How does an antibody hold a patch of protein where helix, strand and loop meet, and where methionine, proline and phenylalanine lie beside acidic side chains? Nonpolar surface is worth burying, but any polar group buried with it must give up its water. This is the problem posed by the N-terminal domain of glutathione S-transferase PARB from Nicotiana tabacum. All structures and outcomes here are computed, not measured.

The target sequence: MAIKVHGSPMSTATMRVAACLIEKELDFEFVPVDMASGEHKKHPYLSLNPFGQVPAFEDGDLKLFESRAITQYIAHVYADNG

The starting antibody Fv: VH: QVQLQESGPGLVKPSETLSLTCTVSGFSISDHNAHWVRQAPGKGLEWLGVIMSDGNTYYNTPFTSRLTISVDTSKNQFSLKLSSVTAADTAVYYCARFTESDSDHWGQGTLVTVSS VL: EIVLTQSPDFQSVTPKEKVTITCRASQSVANLLHWYQQKPDQSPKLLIKHVKELESGIPSRFSGSGSGTDFTLTINSLEAEDAATYYCQQSLRLPFTFGQGTKLEIK

Backbone model:
Amino acid sequence: MAIKVHGSPMSTATMRVAACLIEKELDFEFVPVDMASGEHKKHPYLSLNPFGQVPAFEDGDLKLFESRAITQYIAHVYADNG
Amino acid sequence: QVQLQESGPGLVKPSETLSLTCTVSGFSISDHNAHWVRQAPGKGLEWLGVIMSDGNTYYNTPFTSRLTISVDTSKNQFSLKLSSVTAADTAVYYCARFTESDSDHWGQGTLVTVSS
Amino acid sequence: EIVLTQSPDFQSVTPKEKVTITCRASQSVANLLHWYQQKPDQSPKLLIKHVKELESGIPSRFSGSGSGTDFTLTINSLEAEDAATYYCQQSLRLPFTFGQGTKLEIK
């Protein structure tokens, strides 16, 4: 089961999620979203975040968006990490 | 076909401002992030900074007080200015477009020598 | 700033031998670690993105592996044309950073 973060290193919200995962010592895959070309405003990305914003998050079959929701999820589900 | 081409003076005097232009074809600079990277002779690659499609910039820490990256969308060009240069700024300067969805693209590089 | 440290700095290699170059990051870069090849007087050329994804047109003798902080570029059967300097680069955090480079020469 792989954790995936969809977003951009230029996005503060994306980097908040990445920092949370790194502090928890959780392995994850970073999936870049090309915000300059508008990838975040189109399908298939909209199936991950229908508001067309980054980041989006996957943990196996679970899909979340909005950085505060994602960081709260990580804190609760992986409370024993790190 | 995507192309980037650096241009500007090859010789700059110490304490003056190094000024380069990257002319872009095959894509619109308003749709992409554009980067500058340099390489001193015989040395490794050093990332200088980026101008993003929304106009925001980020500069590598040693250059925050001296570096300006700007864009001219009407000419499909972006530029670099590095003020107060010394011999340590002698390098080949590259402009580049990095993209996570396809291959990246680099200019051929232009040597700038800082010498009295 | 994330520092990338490559090993070795220089290696002289016989054709057809296996070459391994390592890159160690000072903190996790997840899978946003890329490998470039640079020949004299040329621009860097992207070989591998995201640790292990070969770019179009790159020979299959090149492969990448690793995760987090420890990464490896492998050339399984070195060809003469592979003499070059190799750089790892991370794109997880600004500023983007490169390793110091590994120069390969043919014996």
């Amino acid at each position: 089961m792989a954790i995936k973060v969809h977003g951009s290193p230029m996005s503060t919200a994306t980097m908040r999620v990445a920092a949370c995962l790194i502090e928890k010592e959780l392995d994850f895959e970073f999936v870049p979203v090309d915000m300059a070309s508008g990838e975040h405003k189109k399908h298939p990305y909209l199936s991950l975040n229908p508001f067309g914003q980054v980041p989006a998050f996957e943990d196996g079959d679970l899909k979340l968006f909005e950085s505060r929701a994602i960081t709260q999820y990580i804190a609760h589900v992986y409370a024993d990490n790190g | 076909q995507v192309q980037l081409q650096e241009s500007g003076p090859g010789l700059v005097k110490p304490s003056e401002t190094l000024s380069l232009t990257c002319t872009v074809s095959g894509f619109s600079i308003s749709d992409h992030n554009a980067h500058w990277v340099r390489q001193a002779p015989g040395k490794g690659l050093e990332w200088l900074g980026v101008i993003m499609s929304d106009g925001n910039t980020y500069y590598n820490t040693p250059f925050t007080s001296r570096l300006t990256i700007s864009v001219d969308t009407s000419k499909n060009q972006f530029s670099l200015k590095l003020s107060s240069v010394t011999a340590a700024d002698t390098a080949v300067y590259y402009c580049a477009r990095f993209t996570e969805s396809d291959s990246d693209h680099w200019g051929q590089g232009t040597l700038v020598t800082v010498s009295s | 700033e994330i520092v990338l440290t490559q090993s070795p700095d220089f290696q002289s290699v016989t054709p057809k031998e296996k070459v391994t170059i390592t890159c160690r990051a000072s903190q996790s870069v997840a899978n946003l670690l890329h490998w470039y090849q640079q020949k004299p007087d040329q621009s860097p050329k992207l070989l591998i993105k995201h640790v292990k994804e070969l770019e179009s047109g790159i020979p299959s003798r090149f492969s990448g592996s690793g995760s987090g902080t420890d990464f490896t570029l492998t050339i399984n059967s070195l060809e003469a044309e592979d003499a070059a300097t190799y750089y790892c680069q991370q794109s997880l955090r600004l500023p983007f950073t490169f390793g110091q480079g590994t120069k390969l020469e043919i014996k």

Binder residues carry the prefix VH or VL, and unprefixed residues belong to the target. Numbering is sequential along each chain and follows no antibody scheme. Each trial mutates the reference, meaning the best design so far.

In trial 1, VL H50F seems to disfavor complex formation relative to the reference. The histidine in CDR-L2 rests against P32, whereas the phenylalanine variant cannot be placed reliably. The polarity of the imidazole may matter, but there are no dependable new contacts to show it. The histidine stays.

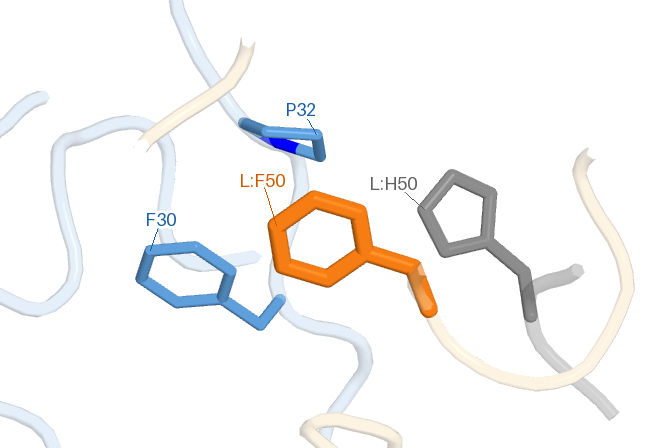
VL H50F near F30 and P32, with the old side chain gray, the new one orange and target residues blue. Here and below, any dashes link polar atoms that lie close in one sampled model; the text follows the consensus of the predictions, so the two can differ.

In trial 2, VH M52Q is predicted to make the Fv a better binder. Both side chains lie against M10 from CDR-H2, so the contacts do not explain the gain. Glutamine has a similar reach to methionine, and its amide may better suit a partly exposed position. This variant becomes the reference.

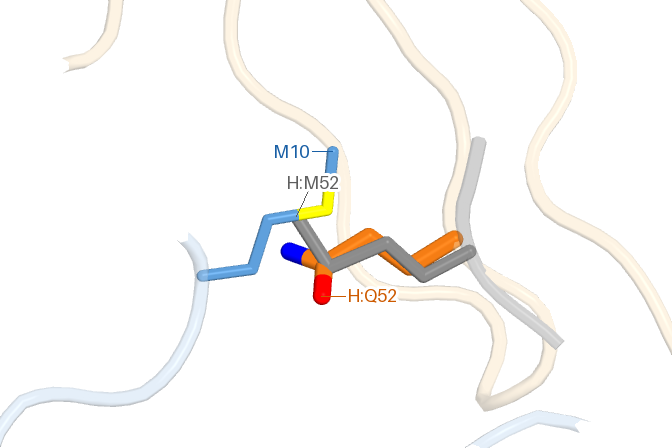
VH M52Q beside target M10.

Trial 3 introduces VL S91W, and the computed verdict is destabilizing for binding. Serine only grazes P9, and the much larger tryptophan does no more. Elsewhere, VL F96 gains contact with M10 while VH N33 loses it, which suggests that the added bulk shifts its neighbors without finding useful surface of its own. The mutation is dropped.

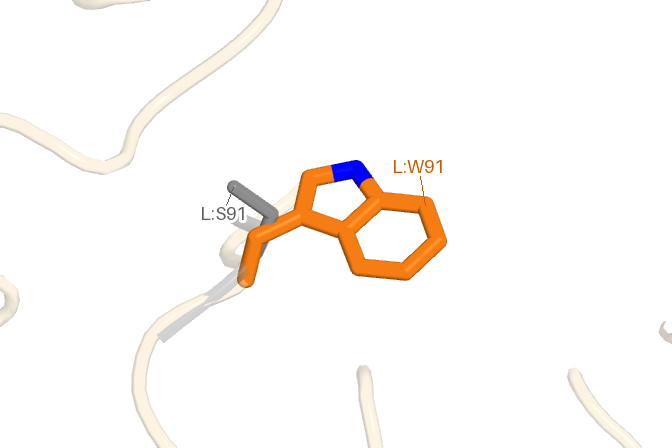
VL S91W, with no target residue close enough to be drawn.

With VL L92K in trial 4, a great deal of predicted affinity is lost. The CDR-L3 leucine sits against the ring of F30, and the lysine variant has no trustworthy modelled arrangement. A likely reason is the cost of stripping water from a charge at a nonpolar surface. The reference keeps leucine.

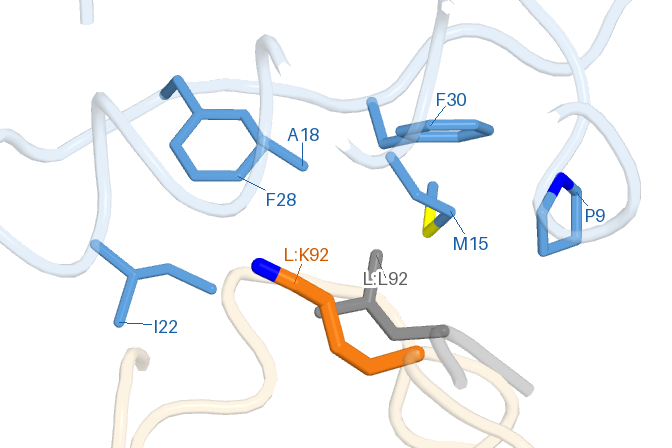
VL L92K laid onto the earlier design's pose, among target P9, M15, A18, I22, F28 and F30.

Trial 5, VL R93W, probably gives a far better binder. Arginine has no lasting contact with the target, while tryptophan lies across the helical residues M15, A19 and I22. Meanwhile VH N33 loses contact with M10. The gain could come from covering this nonpolar patch, from removing a charge beside it, or from both. The mutation is carried forward.

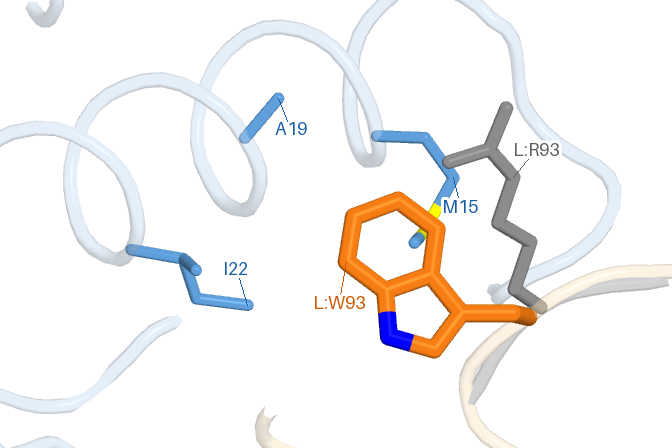
VL R93W beside target M15, A19 and I22.

In trial 6, VH E100Q seems to leave complex formation essentially unaffected. Glutamate and glutamine both lean on P32 from CDR-H3. Their shapes are nearly identical, so this contact apparently has little need of the negative charge. The reference is unchanged.

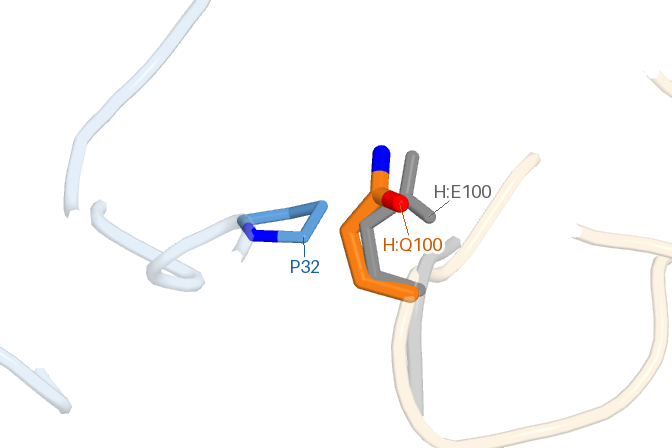
VH E100Q beside target P32.

In trial 7, VL L32W is predicted to make the Fv a far poorer binder. The CDR-L1 leucine meets F30, but with tryptophan the placement becomes uncertain. Both residues are hydrophobic, so the likelier difficulty is size or shape: a rigid indole may not fit where leucine does. Leucine is retained.

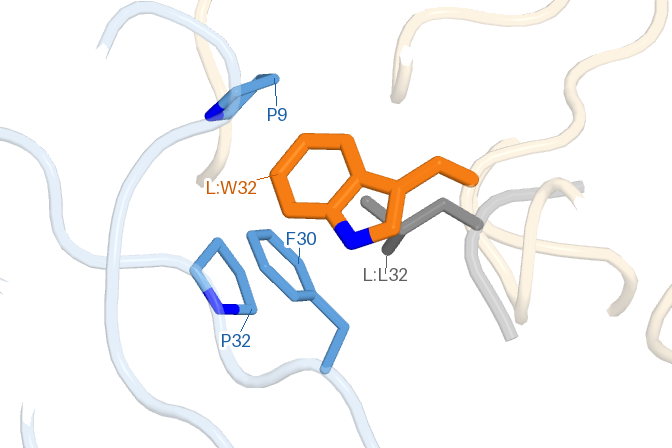
VL L32W near target P9, F30 and P32.

Trial 8 introduces VH E100R, and the computed verdict is roughly neutral. Arginine keeps the contact with P32, hydrogen-bonds to its backbone, reaches D34 and forms a salt bridge with E39. These additions may only repay the cost of desolvating and ordering a long, charged side chain. The mutation is not kept.

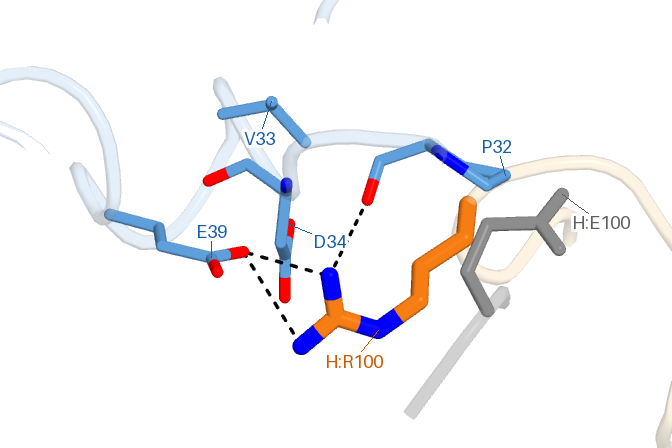
VH E100R with target P32, V33, D34 and E39.

With VH F98E, VH E100Q and VH S101T together in trial 9, predicted affinity is gained. VH E98 brushes M10, where phenylalanine had no steady contact, and VH Q100 remains on P32. VH T101 trades serine's marginal touch on D34 for packing against P9 and P32, plausibly because its extra methyl group suits the proline rings. VH E100Q alone is about neutral, but the other two mutations are not isolated, so the credit belongs to the set. All three enter the reference.

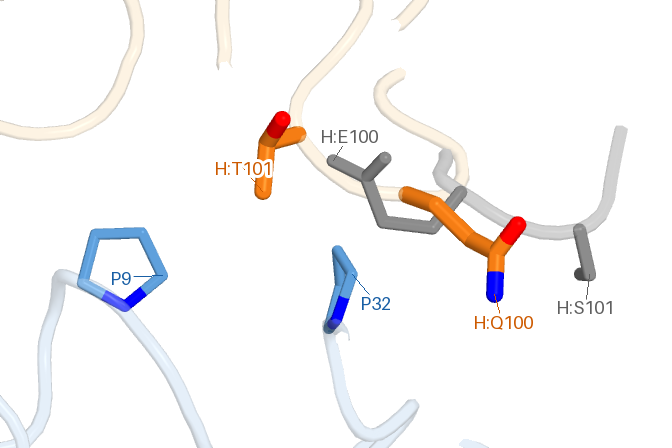
VH S101T and VH E100Q near target P9 and P32, with the old binder laid onto the new pose.

Trial 10 combines VH N33D, VH Q100L and VL L92F, and probably gives a far worse binder. VH D33 skims A36 as well as M10, and VH L100 stays on P32. VL F92 keeps M15 and F30 and adds A18, I22 and F28, yet VH T101 loses both prolines. The larger ring may gain its contacts at the expense of CDR-H3, although either VH mutation could also be responsible. None is kept.

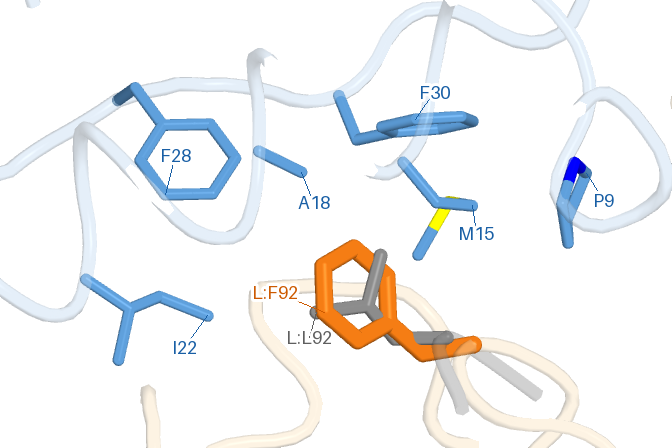
VL L92F among target P9, M15, A18, I22, F28 and F30.

In trial 11, VH E98Y, VL N31H and VL F96L together seem to disfavor complex formation strongly. VL N31 lies against E29 and F30 and hydrogen-bonds to the F30 backbone, whereas histidine merely grazes E29. VH Y98 settles onto M10, but VL L96 lets go of it. VH Q100 also gains D34 while VH T101 loses P9. The lost hydrogen bond is a plausible cost, though it cannot be separated from the other changes. The reference stands.

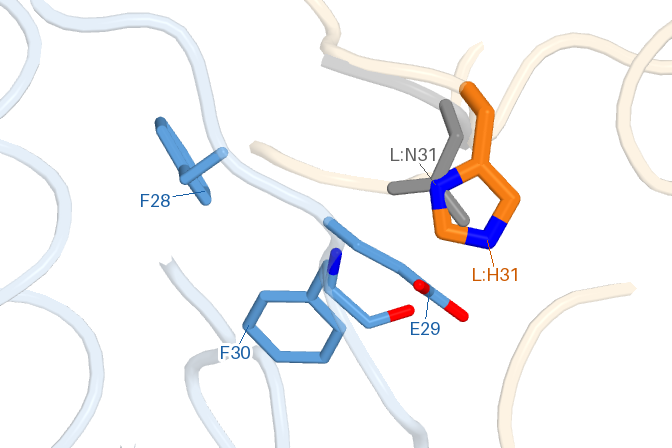
VL N31H beside target F28, E29 and F30.

In trial 12, VL W93S is predicted to give a roughly equivalent binder. Serine gives up M15, A19 and I22, and VL S28 loses I22, while VL F96 picks up P9. This changes how we read trial 5: if serine does about as well as tryptophan, that gain may owe more to removing arginine than to adding an indole. The inference is tentative, because CDR-H3 differs between the two trials. Tryptophan stays.

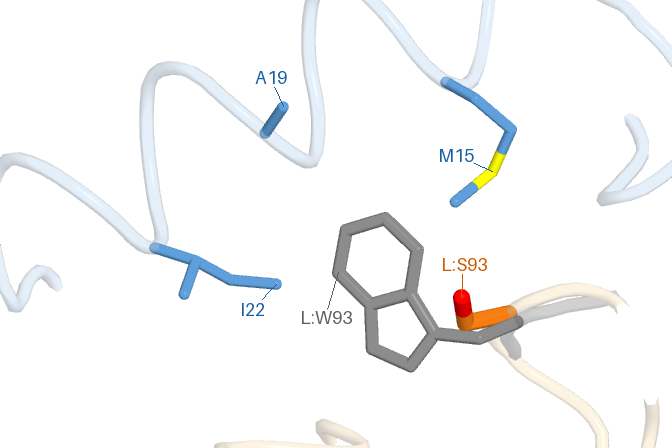
VL W93S beside target M15, A19 and I22.

Trial 13 introduces VH V50D, VH S53H and VL L92V, and the computed verdict is strongly destabilizing for binding. VH D50 scarcely meets M10, against which valine rests, and the shorter VL V92 only skims P9, M15 and F30. VH H53 adds M35 to its contact with A36, while VL L32, VL W93 and VL F96 gain P32, A18 and P9, respectively. These gains apparently cannot offset looser packing and a charge beside M10, though no single mutation can be blamed. All three are discarded.

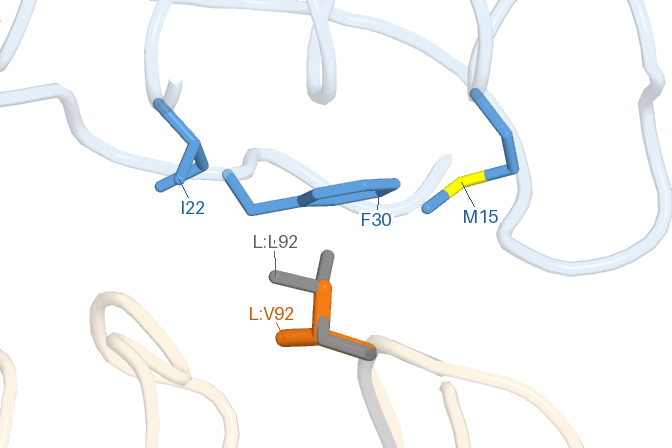
VL L92V near target M15, I22 and F30.

With VH H32Y in trial 14, predicted affinity is neither appreciably gained nor lost. Either ring makes only glancing contact with A36, as we would expect of a CDR-H1 position on the rim of the interface. The reference keeps histidine.

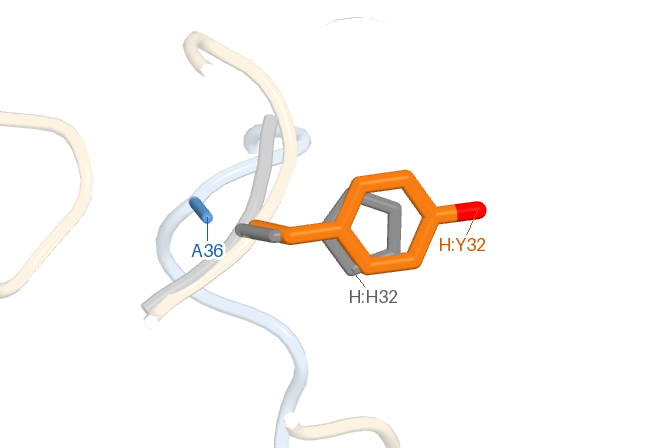
VH H32Y beside target A36.

Trial 15, VL A30L, probably gives a far worse binder. Alanine touches F28, and leucine reaches both F28 and F30. However, VH Q100 loses P32, VL S28 loses I22 and VL N31 loses E29. The larger side chain may act as a wedge that lifts other residues off the target. Alanine stays.

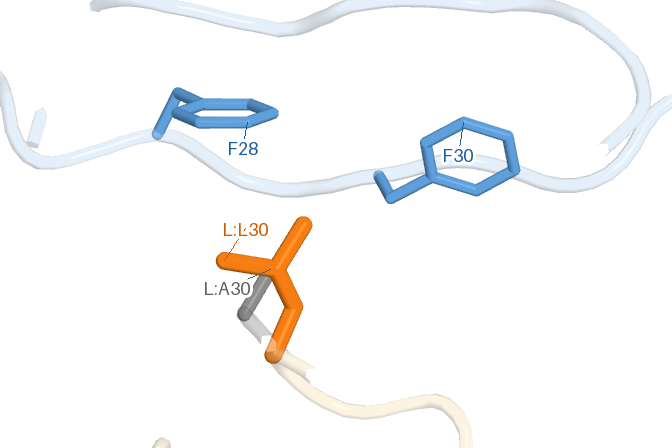
VL A30L beside target F28 and F30.

The best design overall is the reference established in trial 9, carrying VH M52Q, VH F98E, VH E100Q, VH S101T and VL R93W. It is predicted to bind far better than the start, and its interface is modelled with confidence.

Its sequence: VH: QVQLQESGPGLVKPSETLSLTCTVSGFSISDHNAHWVRQAPGKGLEWLGVIQSDGNTYYNTPFTSRLTISVDTSKNQFSLKLSSVTAADTAVYYCARETQTDSDHWGQGTLVTVSS VL: EIVLTQSPDFQSVTPKEKVTITCRASQSVANLLHWYQQKPDQSPKLLIKHVKELESGIPSRFSGSGSGTDFTLTINSLEAEDAATYYCQQSLWLPFTFGQGTKLEIK

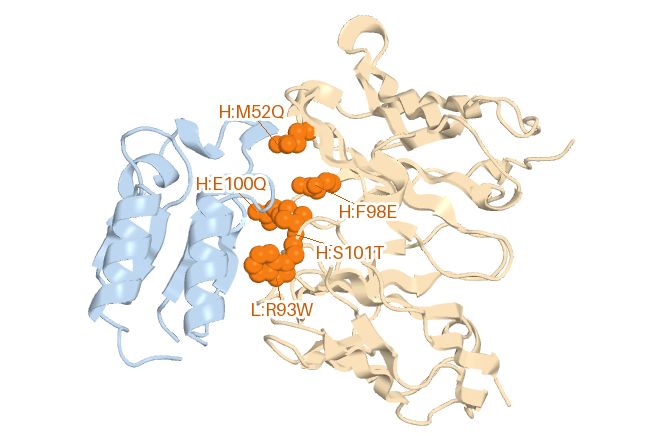
The whole final complex, with the target pale blue, the binder pale orange and side chains that differ from the start as orange spheres.

The predictions favor a binder that meets the strand around F30 with closely sized side chains: a small alanine at VL 30, leucines at VL 32 and VL 92, and probably an asparagine at VL 31 to bond to the backbone. Around M10, the favored design sets nonpolar VH V50, VL L94 and VL F96 alongside VH Q52, although only the glutamine is tested alone. VH T101 covers P9 and P32 as part of a favorable CDR-H3 combination. There is more freedom at VH 100, where glutamate, glutamine and arginine fare alike, and at VL 93, where tryptophan or serine serves.

The predictions argue against positive charge at VL 92 or VL 93, extra bulk at VL 30, VL 32 or VL 91, and phenylalanine at VL 50. Additional contacts are a poor guide by themselves on this target, especially when they displace contacts elsewhere.